Antibody variants against a MecI family transcriptional regulator

The target is an archaeal transcriptional regulator of the MecI family: MVKLDRINLSNEGLTKFFSPIEAQIMEVLWTTEESTTPEISEKTGIPLSSVAGTLDRLVKAGFAKRTMDKSGNRVRYLYSASESMDKTANTITKKVLDSLVDTFGKLAVENFHTYKNNK

The starting antibody Fv, numbered sequentially along each chain, is: VH: EVQLVQSGAEVKKPGESLKISCKGSGYTFTSYTIGWVRQMPGKGLEWMGDINTYKLTTYYSEKFKVQVTISADKSISTAYLQWSSLKASDTAMYYCARLEYKTGNYYDYWGQGTLVTVSS VL: DIVMTQTPLSLSVTPGQPASISCRSSQSLVLEGILLVLHWYLQKPGQSPQLLIYEADERYEGVPDRFSGSGSGTDFTLKISRVEAEDVGVYYCMQTLQFPHTFGQGTKVEIK

Folding the sequences together gives this model.
Amino acid sequence: MVKLDRINLSNEGLTKFFSPIEAQIMEVLWTTEESTTPEISEKTGIPLSSVAGTLDRLVKAGFAKRTMDKSGNRVRYLYSASESMDKTANTITKKVLDSLVDTFGKLAVENFHTYKNNK
Amino acid sequence: EVQLVQSGAEVKKPGESLKISCKGSGYTFTSYTIGWVRQMPGKGLEWMGDINTYKLTTYYSEKFKVQVTISADKSISTAYLQWSSLKASDTAMYYCARLEYKTGNYYDYWGQGTLVTVSS
Amino acid sequence: DIVMTQTPLSLSVTPGQPASISCRSSQSLVLEGILLVLHWYLQKPGQSPQLLIYEADERYEGVPDRFSGSGSGTDFTLKISRVEAEDVGVYYCMQTLQFPHTFGQGTKVEIK
Repeated sequence: MVKLDRINLSNEGLTKFFSPIEAQIMEVLWTTEESTTPEISEKTGIPLSSVAGTLDRLVKAGFAKRTMDKSGNRVRYLYSASESMDKTANTITKKVLDSLVDTFGKLAVENFHTYKNNK
Repeated sequence: EVQLVQSGAEVKKPGESLKISCKGSGYTFTSYTIGWVRQMPGKGLEWMGDINTYKLTTYYSEKFKVQVTISADKSISTAYLQWSSLKASDTAMYYCARLEYKTGNYYDYWGQGTLVTVSS
Repeated sequence: DIVMTQTPLSLSVTPGQPASISCRSSQSLVLEGILLVLHWYLQKPGQSPQLLIYEADERYEGVPDRFSGSGSGTDFTLKISRVEAEDVGVYYCMQTLQFPHTFGQGTKVEIK
């Protein structure tokens, strides 16, 4: 399950939901099938250690996944987004709506229906 | 509920072939790597190899690379471990296990095991 | 191959007392500068292995908090703060840094 610990509505675009480093990495993951940590570091210009730490957090938060691959006799990870950008947006939407329902009950659902009907 | 259900116990003679199975249910089979682990009678656990169930890429322990074939059939959510010519030393319990997809570095669910007995 | 050495190989513990199992690897188990790819499994009598601790110190979902893992580099420890009857079995450490993946020899835990 995706973990969404904070939302900063005053931020722009993806940084409403991700740190700036996380957002840059997620954009790479949504535009590639699979990437190694060094490849992501090269594409983003972010230092390797920061990419490694951020990828681990994104995996544990459910936004990314990784699979083992072999490089010589050592494991290396191939990272990918858990879902497409569109499906990730759907997942974030559901999680925010569930949080609103948990907080405000059926009123949240009714407000969403009112919002949709007035568009 | 996530389950890995293995085929039943086998009693075989040296030189015979064998293919045992591991069927995954309750999850998206192609999202998770399946590994095979051997446990000889009274002994510890030995990693035999993994299969990426989406790409069908296999990674073998060199000890087992020429002795067994690991494969999978995506359409029926099943992984296989197979010998072309069994030896008495292949007598063991064989487990399949699922590699956790979020981190990809440890087994989270295990099959019940398949006991293979090879004797003349 | 990475050799994983567990000590002790056998423990006999009075119920309610602590237990500690050591796992030493022949080389550092740090992957990509941050990941400790050392995991602990329990195999209860007649059962398949089950995950207890992953990445050295992360407790798997549903595992009681009396189980804890620690360590870094080449030296790792699994601790059981108060051993219960259901904790009987063989405990294995496992590394996933290199192919082949390797297990320790196992530590059999019994109740006195």

All structures and binding outcomes here are computed predictions, not measurements.

Trial 1 makes the edits H:Asn52His and H:Gly104Pro (H: and L: mark the binder's heavy and light chains; target residues have no prefix). H:Asn52 in CDR-H2 has no steady target contact, while H:Gly104 in CDR-H3 grazes Arg66 and Tyr77. The predicted result is a loss in affinity. The variant cannot be placed reliably on the target. Proline may restrict a loop that needs glycine's flexibility, but either edit could be responsible.

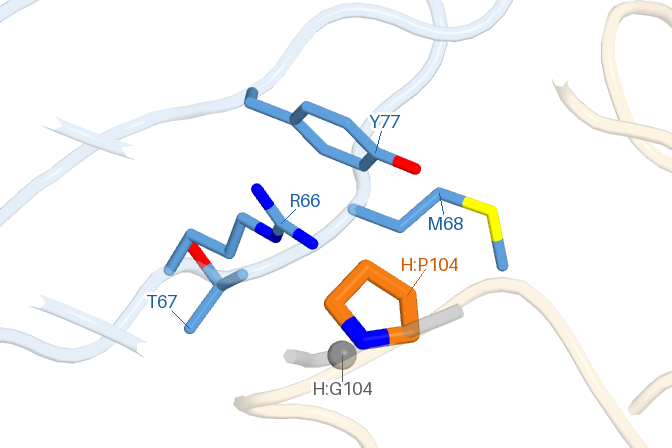
H:Gly104Pro, with the old residue gray, the new one orange, and target residues Arg66, Met68 and Tyr77 blue. Throughout, dashed lines are the polar contacts of just the one model drawn; the text counts only contacts that most of the models share.

Trial 2 tests H:Lys102Ser and H:Thr103Lys in CDR-H3. H:Lys102 brushes Val59, Lys60, Lys65 and Arg66; H:Thr103 rests against Lys60 and makes a backbone hydrogen bond to Arg66. Predicted binding is essentially unchanged, so the starting design remains the incumbent. H:Ser102 now supplies the backbone bond to Arg66, and packing gained elsewhere may offset a lost salt bridge between H:Lys55 and Glu34.

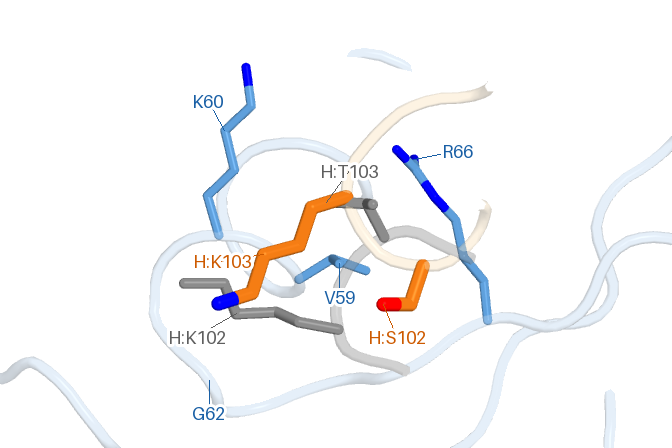
H:Lys102Ser and H:Thr103Lys beside Val59, Lys60 and Arg66.

Trial 3 combines H:Gly104Val, beside Arg66 and Tyr77, with L:Glu32Met in CDR-L1, where the glutamate hydrogen-bonds to Thr37 and Tyr79. Put simply, the pair is expected to make the binder stick less tightly. No dependable complex emerges. Crowding in CDR-H3 and loss of the carboxylate's hydrogen bonds are both plausible causes.

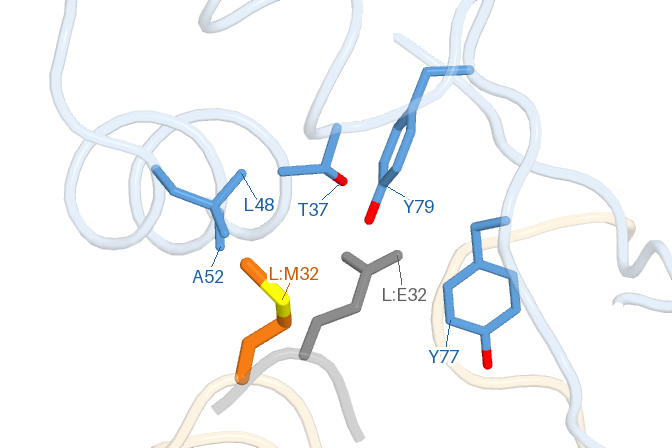
L:Glu32Met, overlaid on the incumbent's pose, with Thr37 and Tyr79.

Trial 4 pairs H:Lys102Ser with L:Glu32Asp, removing the loosely engaged lysine and shortening the acid that reaches Thr37 and Tyr79. With these edits, predicted affinity rises, and the variant becomes the incumbent. L:Asp32 both hydrogen-bonds to Thr37 and packs against it, H:Ser102 skims Val59 and Arg66, and L:Glu58 gains a salt bridge to Lys60. The shorter acid may fit more snugly, though its effect is not isolated.

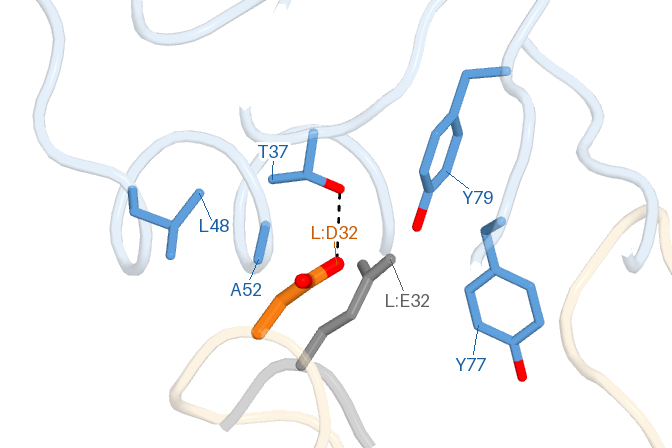
L:Glu32Asp near Thr37, Tyr77 and Tyr79.

Trial 5 makes the single CDR-L1 edit L:Leu35Phe, where leucine lies against Asp56 and Tyr77. The prediction is a gain in affinity, and the edit is carried forward. Phenylalanine keeps both contacts and adds Ala52, while neighboring L:Ile34 picks up Ser49. The larger ring probably fills more of the space between the target's helix and the strand bearing Tyr77.

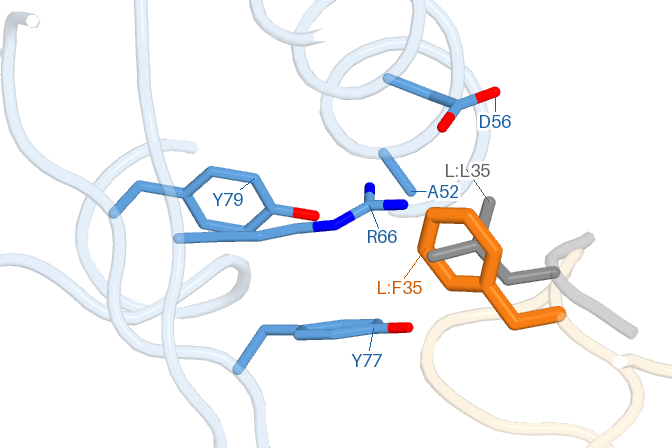
L:Leu35Phe among Ala52, Asp56 and Tyr77.

Trial 6 introduces H:Asn105Pro in CDR-H3, where asparagine touches Met68. Computed binding is about the same, and the incumbent stays. Proline contacts both Met68 and Tyr77, so the loop appears to tolerate a rigid residue here without profiting from it.

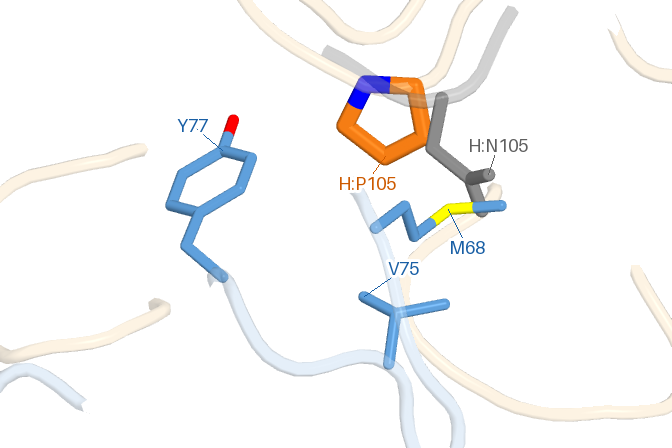
H:Asn105Pro beside Met68, Val75 and Tyr77.

Trial 7 combines H:Thr33Gln in CDR-H1 with L:Asp32Pro. The threonine has no consistent target partner, whereas the aspartate holds Thr37. These edits are predicted to make the binder stick far less tightly. Its placement becomes uncertain. Proline removes the carboxylate and constrains the backbone, a likely cost, although H:Thr33Gln may contribute.

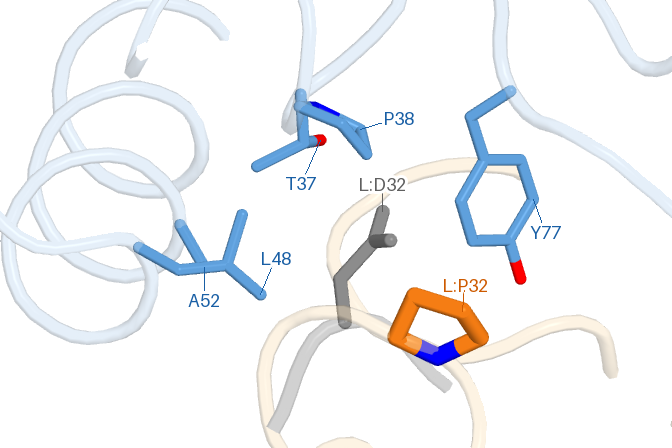
L:Asp32Pro near Thr37, Pro38 and Leu48.

Trial 8 tests L:Phe35His and L:Phe99Leu. L:Phe35 covers Ala52, Asp56 and Tyr77; L:Phe99 in CDR-L3 leans on Lys70 and Val75 and shares a backbone hydrogen bond with Asn73. With both replaced, modelled affinity falls. Histidine retains only Tyr77, and leucine loses Val75. The reduced packing apparently outweighs new polar bonds to Lys70 from H:Asp50 and L:His101.

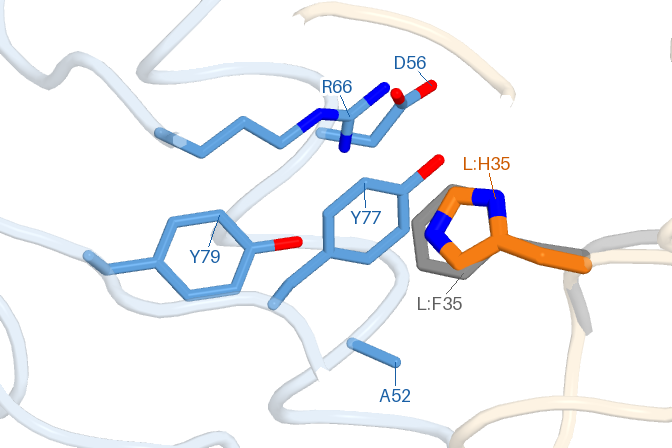
L:Phe35His among Ala52, Asp56 and Tyr77.

Trial 9 makes L:Val30Asp in CDR-L1, where valine only grazes Arg74. The forecast is a large loss in affinity. L:Asp30 gains a backbone hydrogen bond to Arg74, while H:Gly104 loses one to Tyr77 and L:Gln98 no longer packs against Asn73. These shifts hardly explain so large an effect; perhaps valine supports the loop's shape in a way a charged residue cannot.

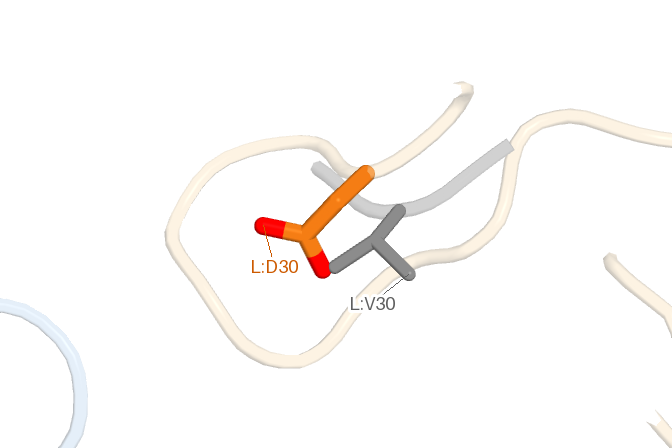
L:Val30Asp, with no target residue near enough to be drawn.

Trial 10 joins H:Tyr59Asp in CDR-H2 with H:Asn105Ile. The tyrosine sits against Lys70 and the asparagine against Met68. Predicted binding is improved, and this variant becomes the incumbent. H:Asp59 keeps the Lys70 contact and adds a salt bridge, while H:Ile105 settles onto Val75 and Tyr77, with H:Leu99 covering Met68. Charge pairing and nonpolar packing may both help, but their shares cannot be separated.

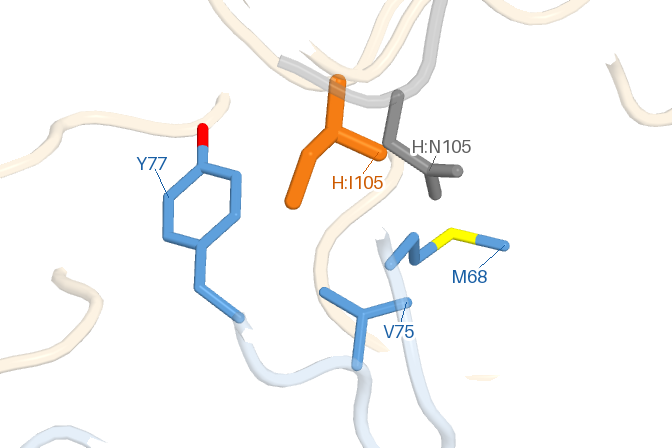
H:Asn105Ile beside Met68, Val75 and Tyr77.

Trial 11 pairs L:Asp32Gln with L:Thr96Met in CDR-L3. The aspartate bonds to Thr37, and the threonine brushes Val75. In short, the binder is expected to hold the target far less tightly. Glutamine leaves Thr37 for Thr36, Pro38 and Tyr77, hydrogen-bonding to the Tyr77 backbone, while methionine remains marginal. The new contacts seem a poor substitute for the Thr37 bond, though the bulkier methionine could also be costly.

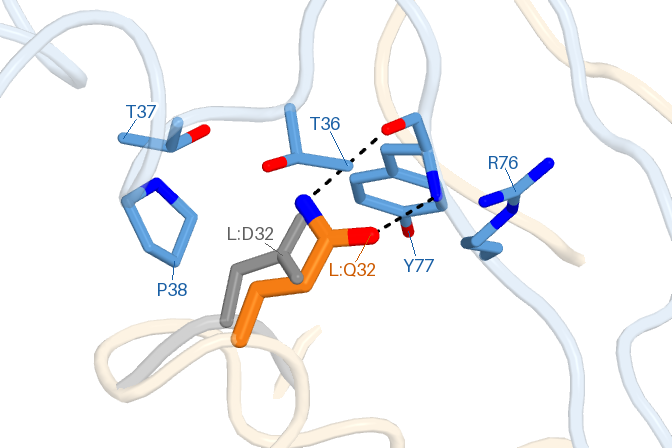
L:Asp32Gln near Thr36, Thr37, Pro38 and Tyr77, with the incumbent overlaid on the new pose.

Trial 12 changes the Thr37 partner alone, through L:Asp32Leu. With this edit, predicted affinity falls sharply. No reliable binding geometry results. Leucine is branched like aspartate but nonpolar, which suggests that this site depends on the carboxylate's hydrogen bonding or charge.

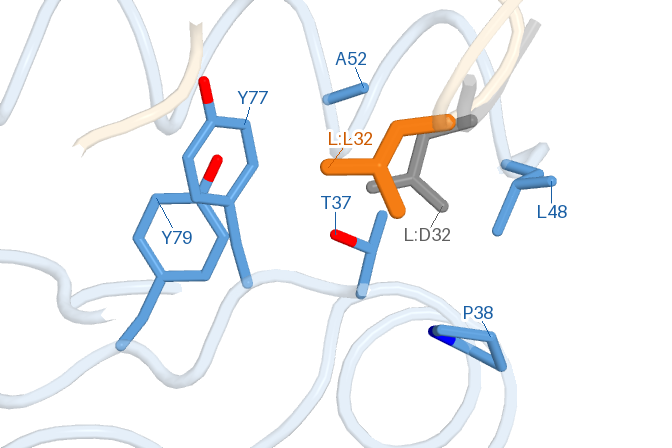
L:Asp32Leu, overlaid on the incumbent's pose, with Thr37, Leu48 and Tyr79.

Trial 13 combines L:Phe35Leu with L:Gln98Ser in CDR-L3. The ring contacts Ala52, Asp56 and Tyr77, and the glutamine lies along Asn73 and Arg74. The computed outcome is a loss in affinity. Leucine gives up Ala52, and serine trades packing for a hydrogen bond to the Asn73 backbone. This agrees with the preference for phenylalanine in trial 5 and leaves serine's own effect unknown.

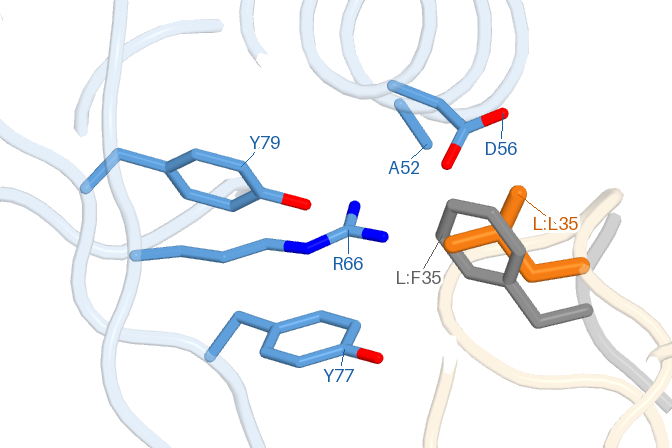
L:Phe35Leu among Ala52, Asp56 and Tyr77.

Trial 14 makes H:Asp59Tyr and L:Asp32Ile, replacing the acids that engage Lys70 and Thr37, respectively. Predicted binding is severely impaired. The complex is too uncertain for contacts to be read. By analogy with trial 12, nonpolar L:Ile32 could suffice to explain this, and removing the salt bridge may add to it.

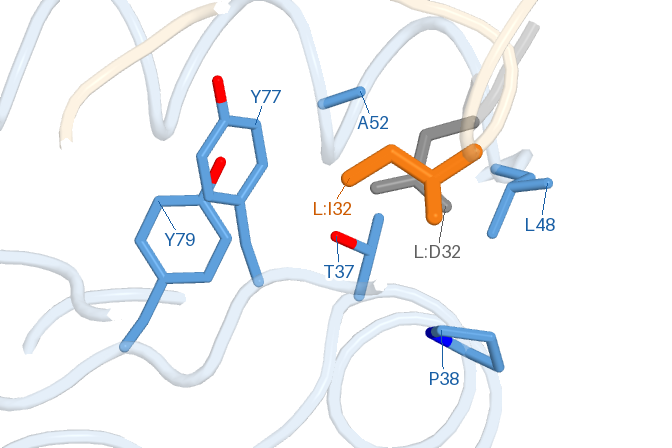
L:Asp32Ile, overlaid on the incumbent's pose, with Thr37, Leu48 and Tyr79.

The best design overall comes from trial 10 and carries H:Tyr59Asp, H:Lys102Ser, H:Asn105Ile, L:Glu32Asp and L:Leu35Phe. Its interface is modelled with confidence, and its predicted binding is far better than the starting design's.

Its sequence is: VH: EVQLVQSGAEVKKPGESLKISCKGSGYTFTSYTIGWVRQMPGKGLEWMGDINTYKLTTDYSEKFKVQVTISADKSISTAYLQWSSLKASDTAMYYCARLEYSTGIYYDYWGQGTLVTVSS VL: DIVMTQTPLSLSVTPGQPASISCRSSQSLVLDGIFLVLHWYLQKPGQSPQLLIYEADERYEGVPDRFSGSGSGTDFTLKISRVEAEDVGVYYCMQTLQFPHTFGQGTKVEIK

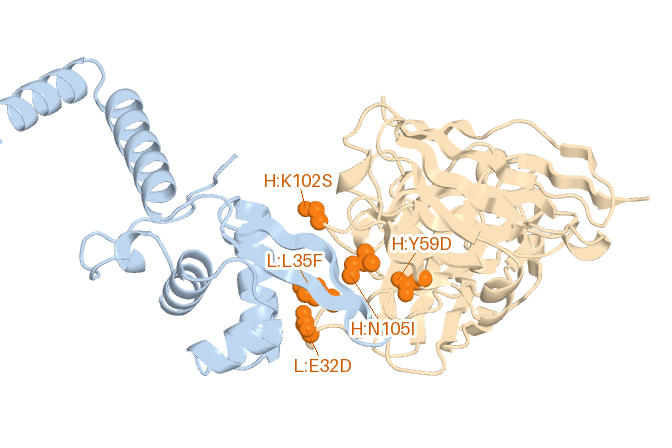
The whole final complex, with the target pale blue, the binder pale orange and side chains that differ from the start as orange spheres.

Against this target, the predictions favor a binder that covers the strand residues Met68, Val75 and Tyr77 with nonpolar side chains, here H:Leu99, H:Tyr101, H:Ile105, L:Leu31 and L:Phe99. A hydrophobic ring, L:Phe35, extends that packing to Ala52 and Asp56 on the adjoining helix. Short acids suit two polar sites: L:Asp32 at Thr37 and, on less direct evidence, H:Asp59 at Lys70. Backbone hydrogen bonds from H:Ser102, L:Leu97 and L:Phe99 tie the loops to Arg66, Val75 and Asn73, respectively.

The predictions argue most clearly against making L:Asp32 nonpolar, replacing L:Val30 with aspartate, or shrinking L:Phe35. They also favor keeping H:Gly104, although its replacements are tested only alongside other edits.